# Substitutions in an antibody Fv designed against a cupin domain protein

The target is a cupin domain-containing protein from Propionibacteriales.

Target sequence: MINPHLRTGVRNDRAPAVVTADQLTVETRQSAGATRIAAIHRGMGADRIWLGKVLNDPAYRSVPHHHAGAETGGYVLEGKARIYFGEGYREYYDLDEGDFVQVPPWLPHIECNRSKDARLVWLTARTPDNLVVNLPDVDLPPSEFAS

Starting heavy (HC) and light (LC) variable domains, each numbered sequentially: VH: EVQLVESGGGLIQPGGSLRLSCAASGLTISFNYMSWVRQAPGKGLEWVSVIFSVGMKEYADSVKGRFTISRDNSKNTLYLQMNSLRAEDTAVYYCARMSTDGFSWGQGTLVTVSS VL: DIQMTQSPSSLSASVGDRVTITCQASQDIYTALNWYQQKPGKAPKLLIYDASTLHTGVPSRFSGSGSGTDFTFTISSLQPEDIATYYCQQTLEPLSTFGQGTRLEIK

Predicted structure:
């Protein structure tokens, strides 16, 4: 069993590096209701890109946050998502399985799992690294989930 | 091309007020992380304030309660209202935007607080 | 908030020398660090962002490295036009903070 947090060996700049699905069985936990599993990261030798899976429990809502200078590409591998943004977090986009989203650097947002009974799985890429800056919580969250 | 042009600086007595403006072109202020950064004569750079696209604002402890960052989205302009000015607020004030493809700084506007 | 300690505060070197400036963060900032060059009377100019990425149009003699808390800025072969004050800046948190600056002069 291989821990995906650990380096998988000596870096070889003349060859591709492979991280197999088996190597992802060890989870990296960030907060209650969300699990981040790094696949491509500095620990395995990547210098300019982070790529991983992010699992959100049913009904999960993140705290407000942004990714500092990092740019994010997200893909909904499984489930239903919502991302709140804009003035007072009053704007949102809903995303379904197969949808892509780009989040610019420094943009505060809140992501949610719109399902009360199924998990949400993202494939997430972030350049150059997985930077996360949590912001003060909001007293009045954005609109309720759509049915 | 992004351009940020500050204005509104000048000489003011301690306790006075000034409003700085930053006119932007080549970017939309309401979509961006916008900041004021200052530099006292012969000193280093000091972060003063930021406004996010969501409207959240943050301030350095040294200016909390005296300075207010704001924006007018219809004019694409960032503001810094400076009240209860002190001698230590004397500096060149820069408007700045942070992004993945770099950052943009204005040319700065000088504020001098002196009797 | 995150404190940035920059070293040395001033430096004299000859044209052609390798120049090294360091910056230490009071906590892990990953790679969220920029380097700026400022000449007298001018706004700061971005040289390097995300610790090691050279900004467009910046000469290749400039480089940056590091992650976590310890960062290094290097000029591989000092040129006369590189006389300036250099600053690091953490870009992780909204209360962005700068190092105190390093004044670089030619001997």
């Amino acid at each position: 069993m291989i821990n995906p947090h650990l380096r998988t060996g000596v870096r070889n700049d003349r060859a591709p590096a492979v991280v197999t699905a088996d190597q992802l069985t060890v989870e990296t936990r960030q907060s209650a209701g969300a699990t981040r599993i790094a696949a491509i990261h500095r620990g395995m030798g990547a210098d300019r890109i982070w790529l991983g899976k992010v699992l959100n429990d049913p009904a999960y809502r993140s705290v407000p946050h942004h990714h500092a200078g990092a740019e994010t590409g997200g893909y909904v591998l499984e489930g239903k998502a919502r991302i709140y943004f804009g003035e007072g977090y009053r704007e949102y986009y809903d995303l379904d399985e197969g949808d892509f989203v780009q989040v610019p650097p420094w943009l505060p947002h809140i992501e949610c799992n719109r399902s009360k009974d199924a998990r949400l799985v993202w494939l997430t890429a972030r350049t150059p690294d997985n930077l996360v800056v949590n912001l003060p919580d909001v007293d009045l969250p954005p609109s309720e989930f759509a049915s | 091309e992004v351009q940020l042009v500050e204005s509104g600086g000048g000489l003011i007595q301690p306790g006075g007020s000034l409003r700085l403006s930053c006119a932007a072109s080549g970017l939309t202020i309401s979509f961006n992380y916008m900041s004021w950064v200052r530099q006292a004569p012969g000193k280093g750079l000091e972060w003063v304030s930021v406004i996010f696209s969501v409207g959240m604002k943050e301030y350095a402890d040294s200016v909390k309660g005296r300075f207010t960052i704001s924006r007018d989205n219809s004019k694409n302009t960032l503001y810094l209202q400076m009240n209860s000015l002190r001698a230590e607020d004397t500096a060149v004030y820069y408007c700045a935007r942070m992004s993945t493809d770099g950052f943009s700084w204005g040319q700065g506007t000088l504020v001098t607080v002196s009797s | 908030d995150i404190q940035m300690t920059q070293s040395p505060s001033s430096l004299s070197a000859s044209v052609g020398d390798r120049v090294t400036i360091t910056c230490q963060a009071s906590q892990d900032i990953y790679t969220a660090l920029n380097w700026y060059q400022q000449k007298p009377g001018k706004a700061p100019k971005l040289l390097i962002y995300d610790a090691s990425t050279l900004h467009t149009g910046v000469p290749s003699r400039f480089s940056g490295s590091g992650s976590g808390t310890d960062f290094t800025f290097t000029i591989s072969s000092l040129q006369p036009e590189d006389i300036a004050t250099y600053y690091c800046q953490q870009t992780l948190e909204p209360l962005s903070t700068f190092g105190q600056g390093t004044r670089l002069e030619i001997k």

All structures and outcomes here reflect a computational model's view of the interface, and none is a laboratory measurement.

## 1. LC Y30H/P94L

LC Tyr30 lies in CDR-L1 and LC Pro94 in CDR-L3. Neither has assignable contacts, because the starting design, the initial baseline, cannot be placed reliably on the target. It would seem that LC Y30H/P94L lowers predicted affinity. The mutant also lacks a reliable placement, so contacts offer no explanation.

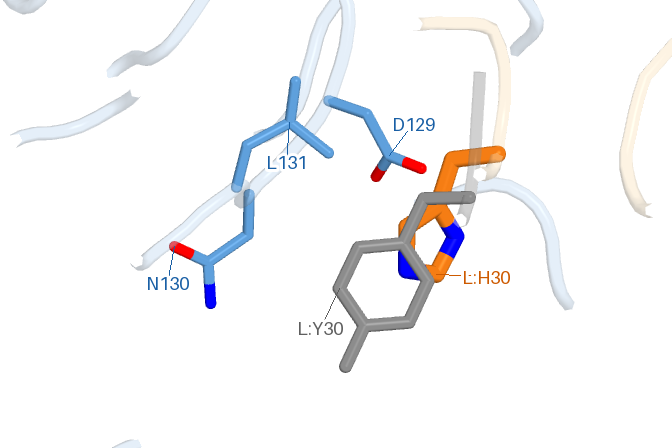
LC Y30H near target Asp129, Asn130 and Leu131, with the old side chain gray, the new one orange and target residues blue. The close-ups each come from a single predicted structure, whose polar contacts are dashed; the text follows the consensus of the predictions, so the two can differ.

## 2. LC Y30N/T31Y

These substitutions affect adjacent CDR-L1 residues, LC Tyr30 and Thr31, both without defined contacts. Our model suggests that the pair enhances recognition of the target, and this mutant becomes the baseline. A well-defined complex emerges, with LC Asn30 against target Leu131 and LC Tyr31 against target Arg42 and Asp129. Shifting the aromatic ring by one position may let it reach this partly charged surface, although the two contributions cannot be separated.

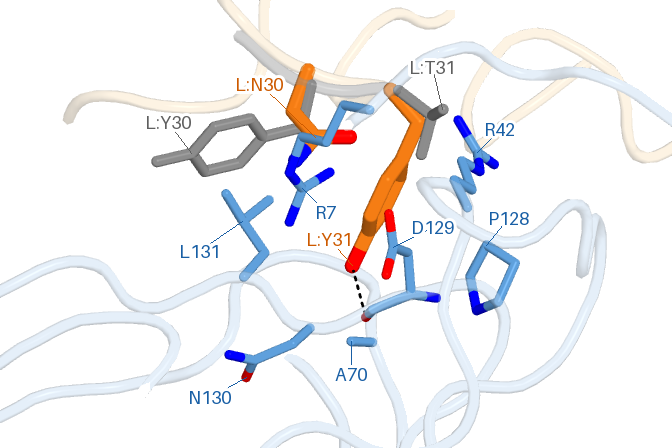
LC Y30N/T31Y with target Arg42, Pro128, Asp129 and Leu131.

## 3. HC T100S/D101Y

In CDR-H3, HC Thr100 grazes target Gly69 and Pro105, while HC Asp101 makes no consistent contact. The pair is predicted to destabilize binding. The complex is no longer well defined, leaving it unclear whether the lost methyl group, lost charge or added ring matters.

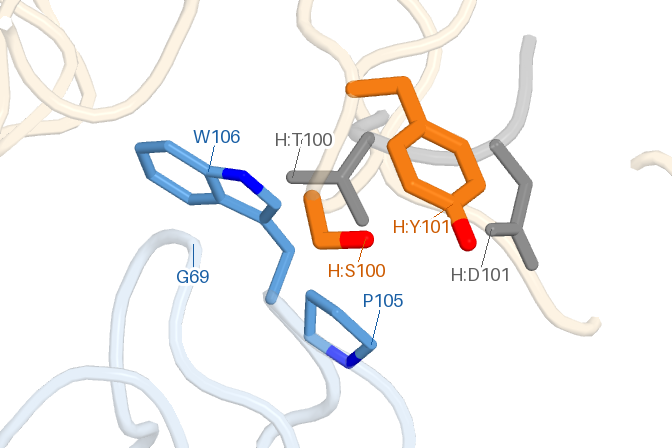
HC T100S/D101Y near target Gly69, Pro105 and Trp106.

## 4. LC T91N

Consider LC T91N, which replaces a CDR-L3 threonine resting against target Trp106. Relative to the baseline, predicted affinity is lowered. No dependable binding geometry is found. Asparagine is more polar and lacks threonine's methyl group, so it may be a poorer partner for the indole ring.

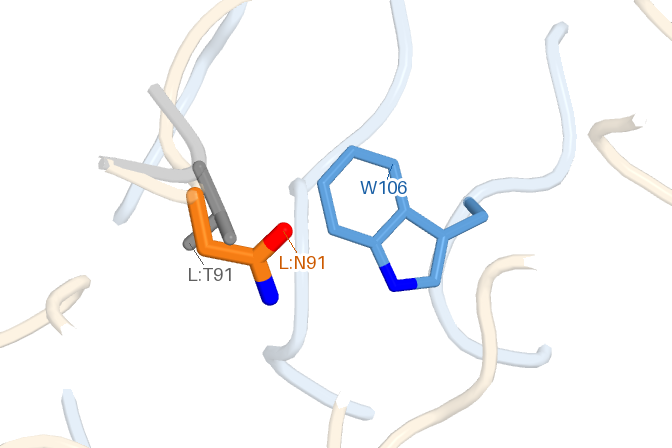
LC T91N beside target Trp106.

## 5. HC V54T/T100S

HC Val54, in CDR-H2, contacts target Gly86, Tyr89 and Pro108 and forms a main-chain hydrogen bond with target Gly88. HC Thr100 again offers only its light contacts with target Gly69 and Pro105. The predicted effect of the pair on binding is negative. The mutant's placement is uncertain, and this comparison alone implicates neither substitution individually.

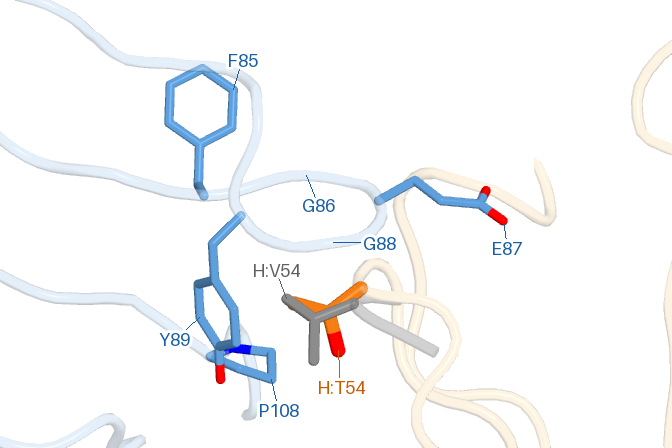
HC V54T with target Gly86, Gly88, Tyr89 and Pro108.

## 6. HC T100S

Here HC Thr100, at the edge of target Gly69 and Pro105, loses its methyl group with no other change. The binder bearing HC T100S is predicted to engage the target about as tightly as the baseline, which is retained. HC Ser100 sits against target Pro105, so the methyl appears dispensable. This points to HC D101Y and HC V54T as the likelier liabilities in mutants 3 and 5.

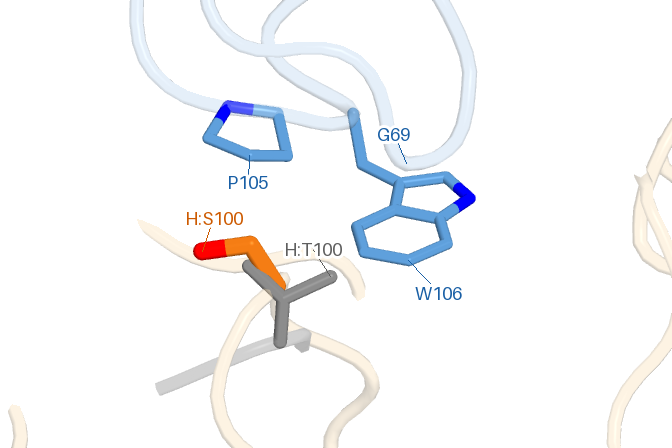
HC T100S near target Gly69, Pro105 and Trp106.

## 7. HC G55A

HC Gly55, in CDR-H2, has no persistent contact with the target. It would seem that HC G55A leaves predicted affinity far lower. The mutant cannot be positioned with confidence, and no direct contact accounts for the loss. Glycine permits backbone angles unfavorable to alanine and may be needed to shape the turn that presents HC Val54.

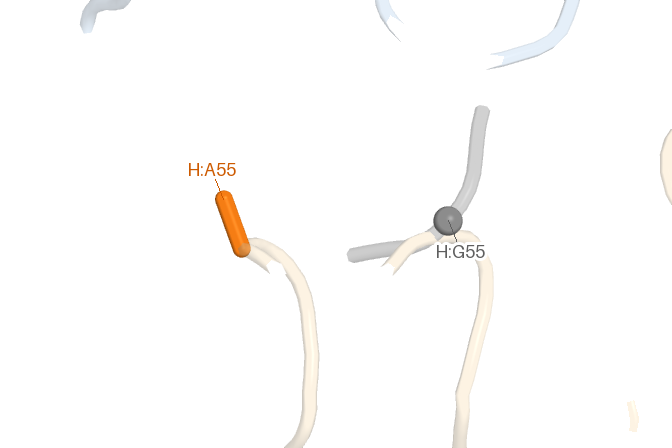
HC G55A laid onto the baseline pose, with no target residue close enough to be drawn.

## 8. HC S53A and LC N30S

HC Ser53, in CDR-H2, lightly touches target Gly86, Glu87, Leu107 and Pro108, and LC Asn30 lies against target Leu131. Our model suggests that these substitutions together hinder recognition of the target. The resulting interface is poorly defined. Either removing the serine hydroxyl or shortening the asparagine could be responsible.

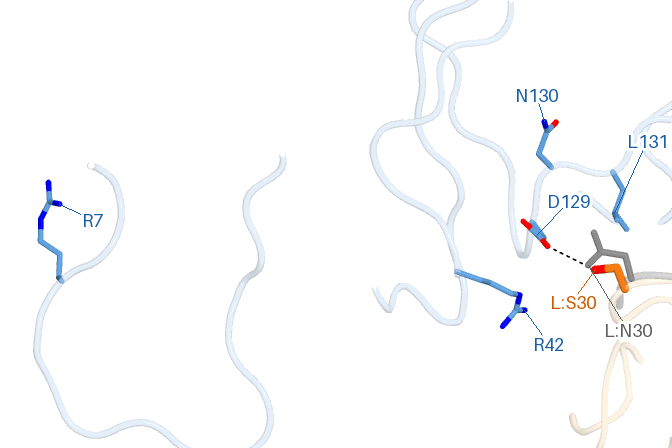
LC N30S near target Arg42, Asp129, Asn130 and Leu131.

## 9. HC V54T

HC Val54, the neighbor of target Gly86, Gly88, Tyr89 and Pro108, now exchanges a methyl for a hydroxyl as the sole change. The computed verdict is that this destabilizes binding. No reliable complex is obtained. Because threonine closely matches valine in shape, added polarity beside the target's tyrosine and proline rings is a plausible cost in this background.

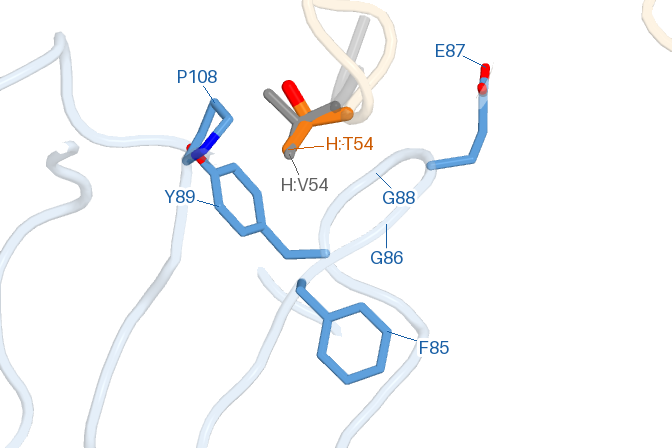
HC V54T alone, with target Gly86, Gly88, Tyr89 and Pro108.

## 10. HC M56V

Consider HC M56V, at a CDR-H2 methionine that leans on target Leu135 and Pro136. Predicted affinity is greatly lowered relative to the baseline. The binder loses its defined placement. Short, branched valine probably cannot reach the nonpolar patch accessible to the long, flexible methionine.

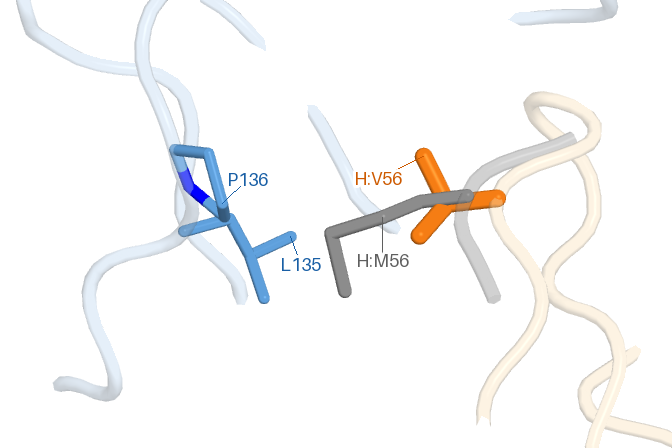
HC M56V near target Leu135 and Pro136.

## 11. HC Y33L/V54T

HC Tyr33, in CDR-H1, contacts target Trp106, while HC Val54 meets target Gly86, Gly88, Tyr89 and Pro108. The predicted effect of the pair on binding is positive, and it enters the baseline. HC Leu33 remains against target Trp106, and HC Thr54 preserves all of valine's contacts, including the main-chain hydrogen bond. Since HC V54T alone is unfavorable, the gain appears to depend on HC Y33L. The contact partners are unchanged, but the smaller leucine may fit the indole better.

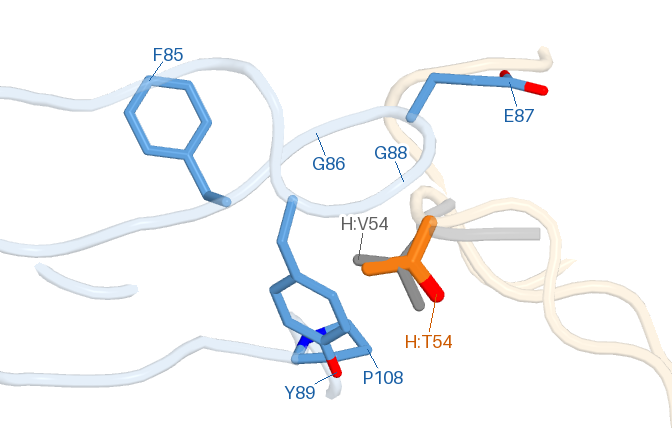
HC V54T in the double mutant, with target Gly86, Gly88, Tyr89 and Pro108.

## 12. LC P94A

LC Pro94 makes only a glancing contact with target His66. The binder bearing LC P94A is predicted to engage the target more tightly than the baseline, which it replaces. LC Ala94 instead brushes target Trp106, and HC Thr100 loses contact with target Pro105. These small shifts do not explain the gain, though removing the proline ring may let CDR-L3 settle more comfortably.

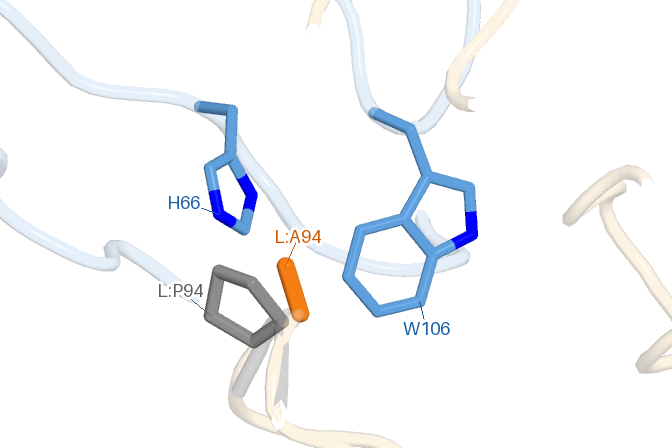
LC P94A near target His66 and Trp106.

## 13. LC A94F

This substitution puts an aromatic ring where LC Ala94 just reaches target Trp106. It would seem that LC A94F sharply reduces predicted affinity. The mutant has no trustworthy placement. Crowding is a likely cause, consistent with the unfavorable result for LC Leu94 in mutant 1, although that mutant carries a second change.

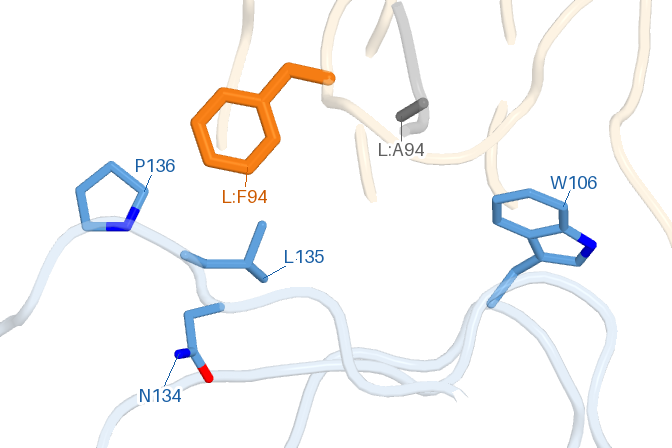
LC A94F with target Trp106, Asn134, Leu135 and Pro136.

## 14. HC M98P

HC Met98, at the base of CDR-H3, rests against target Trp106. Our model suggests that HC M98P enhances recognition of the target, and it is carried forward. HC Pro98 keeps that contact, and LC Ala94 now packs more fully against the same tryptophan. Meanwhile, HC Phe52 loses target Leu135, HC Met56 loses target Pro136, and HC Ser99 loses a backbone hydrogen bond to target Trp106. A stiffer loop and a snugger fit around the indole may outweigh these losses.

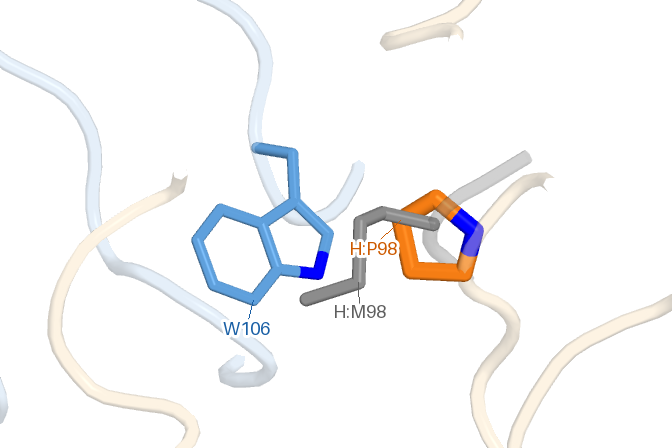
HC M98P beside target Trp106.

## 15. HC L33T/F52Y

HC Leu33 contacts target Trp106, and HC Phe52, in CDR-H2, lies against target His66 and Pro108. The pair is computed to be strongly destabilizing for binding. HC Thr33 trades packing for a hydrogen bond to the backbone of target Trp106. HC Tyr52 keeps both contacts and adds target Leu135, while HC Met56 regains target Pro136.

LC Tyr31 gains a hydrogen bond to target Arg42 but loses its contacts with target Pro128 and Leu131 and its hydrogen bond to the target Asp129 backbone. The new interactions apparently do not repay the lost packing, though neither substitution is isolated.

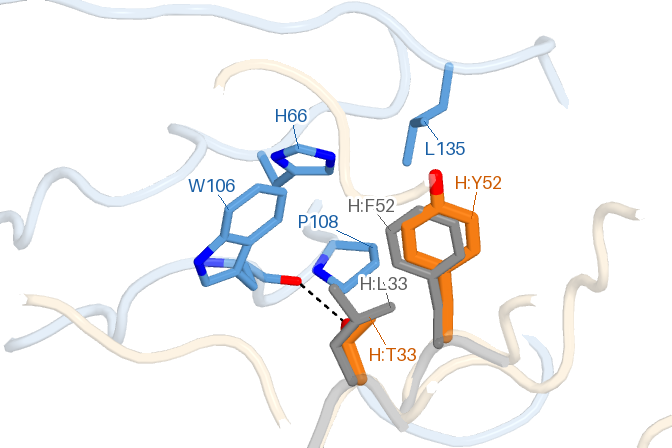
HC L33T/F52Y with target His66, Trp106, Pro108 and Leu135.

## 16. HC P98S and LC Y31F

Consider HC P98S with LC Y31F. HC Pro98 contacts target Trp106, and LC Tyr31 lies against target Arg42, Pro128, Asp129 and Leu131, hydrogen bonding to the Asp129 backbone. Relative to the baseline, predicted affinity is lowered. HC Ser98 still touches target Trp106, but LC Ala94 no longer packs there. LC Phe31 retains only target Asp129, without the hydrogen bond. The missing hydroxyl, a more flexible CDR-H3, or both may account for the decline.

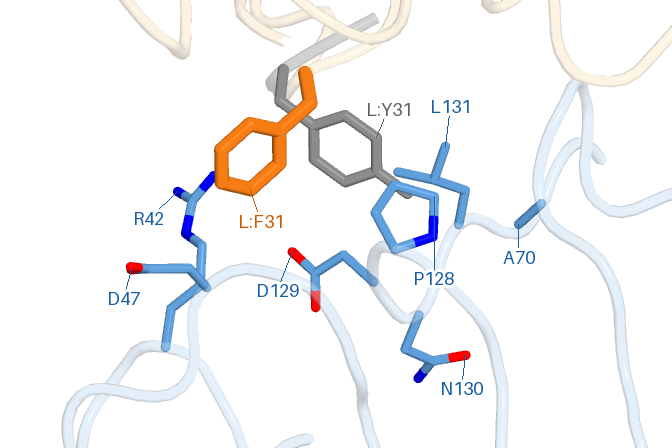
LC Y31F with target Arg42, Pro128, Asp129 and Leu131.

## Resulting design and target preferences

Mutant 14 is the best overall, combining HC Y33L/V54T/M98P with LC Y30N/T31Y/P94A. It has a confidently modelled interface and far better predicted binding than the starting design.

Final sequences: VH: EVQLVESGGGLIQPGGSLRLSCAASGLTISFNLMSWVRQAPGKGLEWVSVIFSTGMKEYADSVKGRFTISRDNSKNTLYLQMNSLRAEDTAVYYCARPSTDGFSWGQGTLVTVSS VL: DIQMTQSPSSLSASVGDRVTITCQASQDINYALNWYQQKPGKAPKLLIYDASTLHTGVPSRFSGSGSGTDFTFTISSLQPEDIATYYCQQTLEALSTFGQGTRLEIK

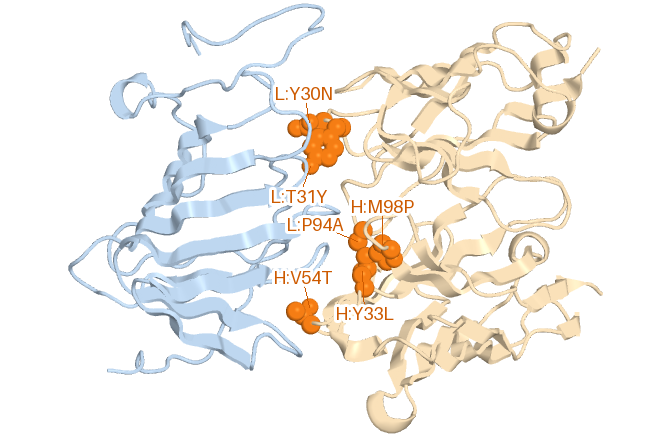
The final complex, with the target pale blue, the binder pale orange and side chains that differ from the start as orange spheres.

The predictions favor compact, nonpolar side chains around target Trp106: leucine at HC 33, proline at HC 98 and alanine at LC 94. Along the target loop from Pro128 to Val133, they favor LC Tyr31, with its ring and hydroxyl, supported by LC Asn30 on Leu131, LC Asp50 on Pro128, and LC Leu92 on Leu131 and Val133.

In CDR-H2, the favored arrangement places HC Phe52 against target His66 and Pro108, a long hydrophobic HC Met56 against target Leu135, and glycine at HC 55. A small branched residue at HC 54 bonds through its backbone to target Gly88, with threonine succeeding only alongside HC Leu33. Framework HC Arg71 adds a salt bridge to target Glu87.

The predictions most clearly disfavor bulk at LC 94, alanine at HC 55, valine at HC 56 and asparagine at LC 91. More tentatively, they argue against tyrosine at HC 101 and against trading nonpolar packing around target Trp106 for polar contacts.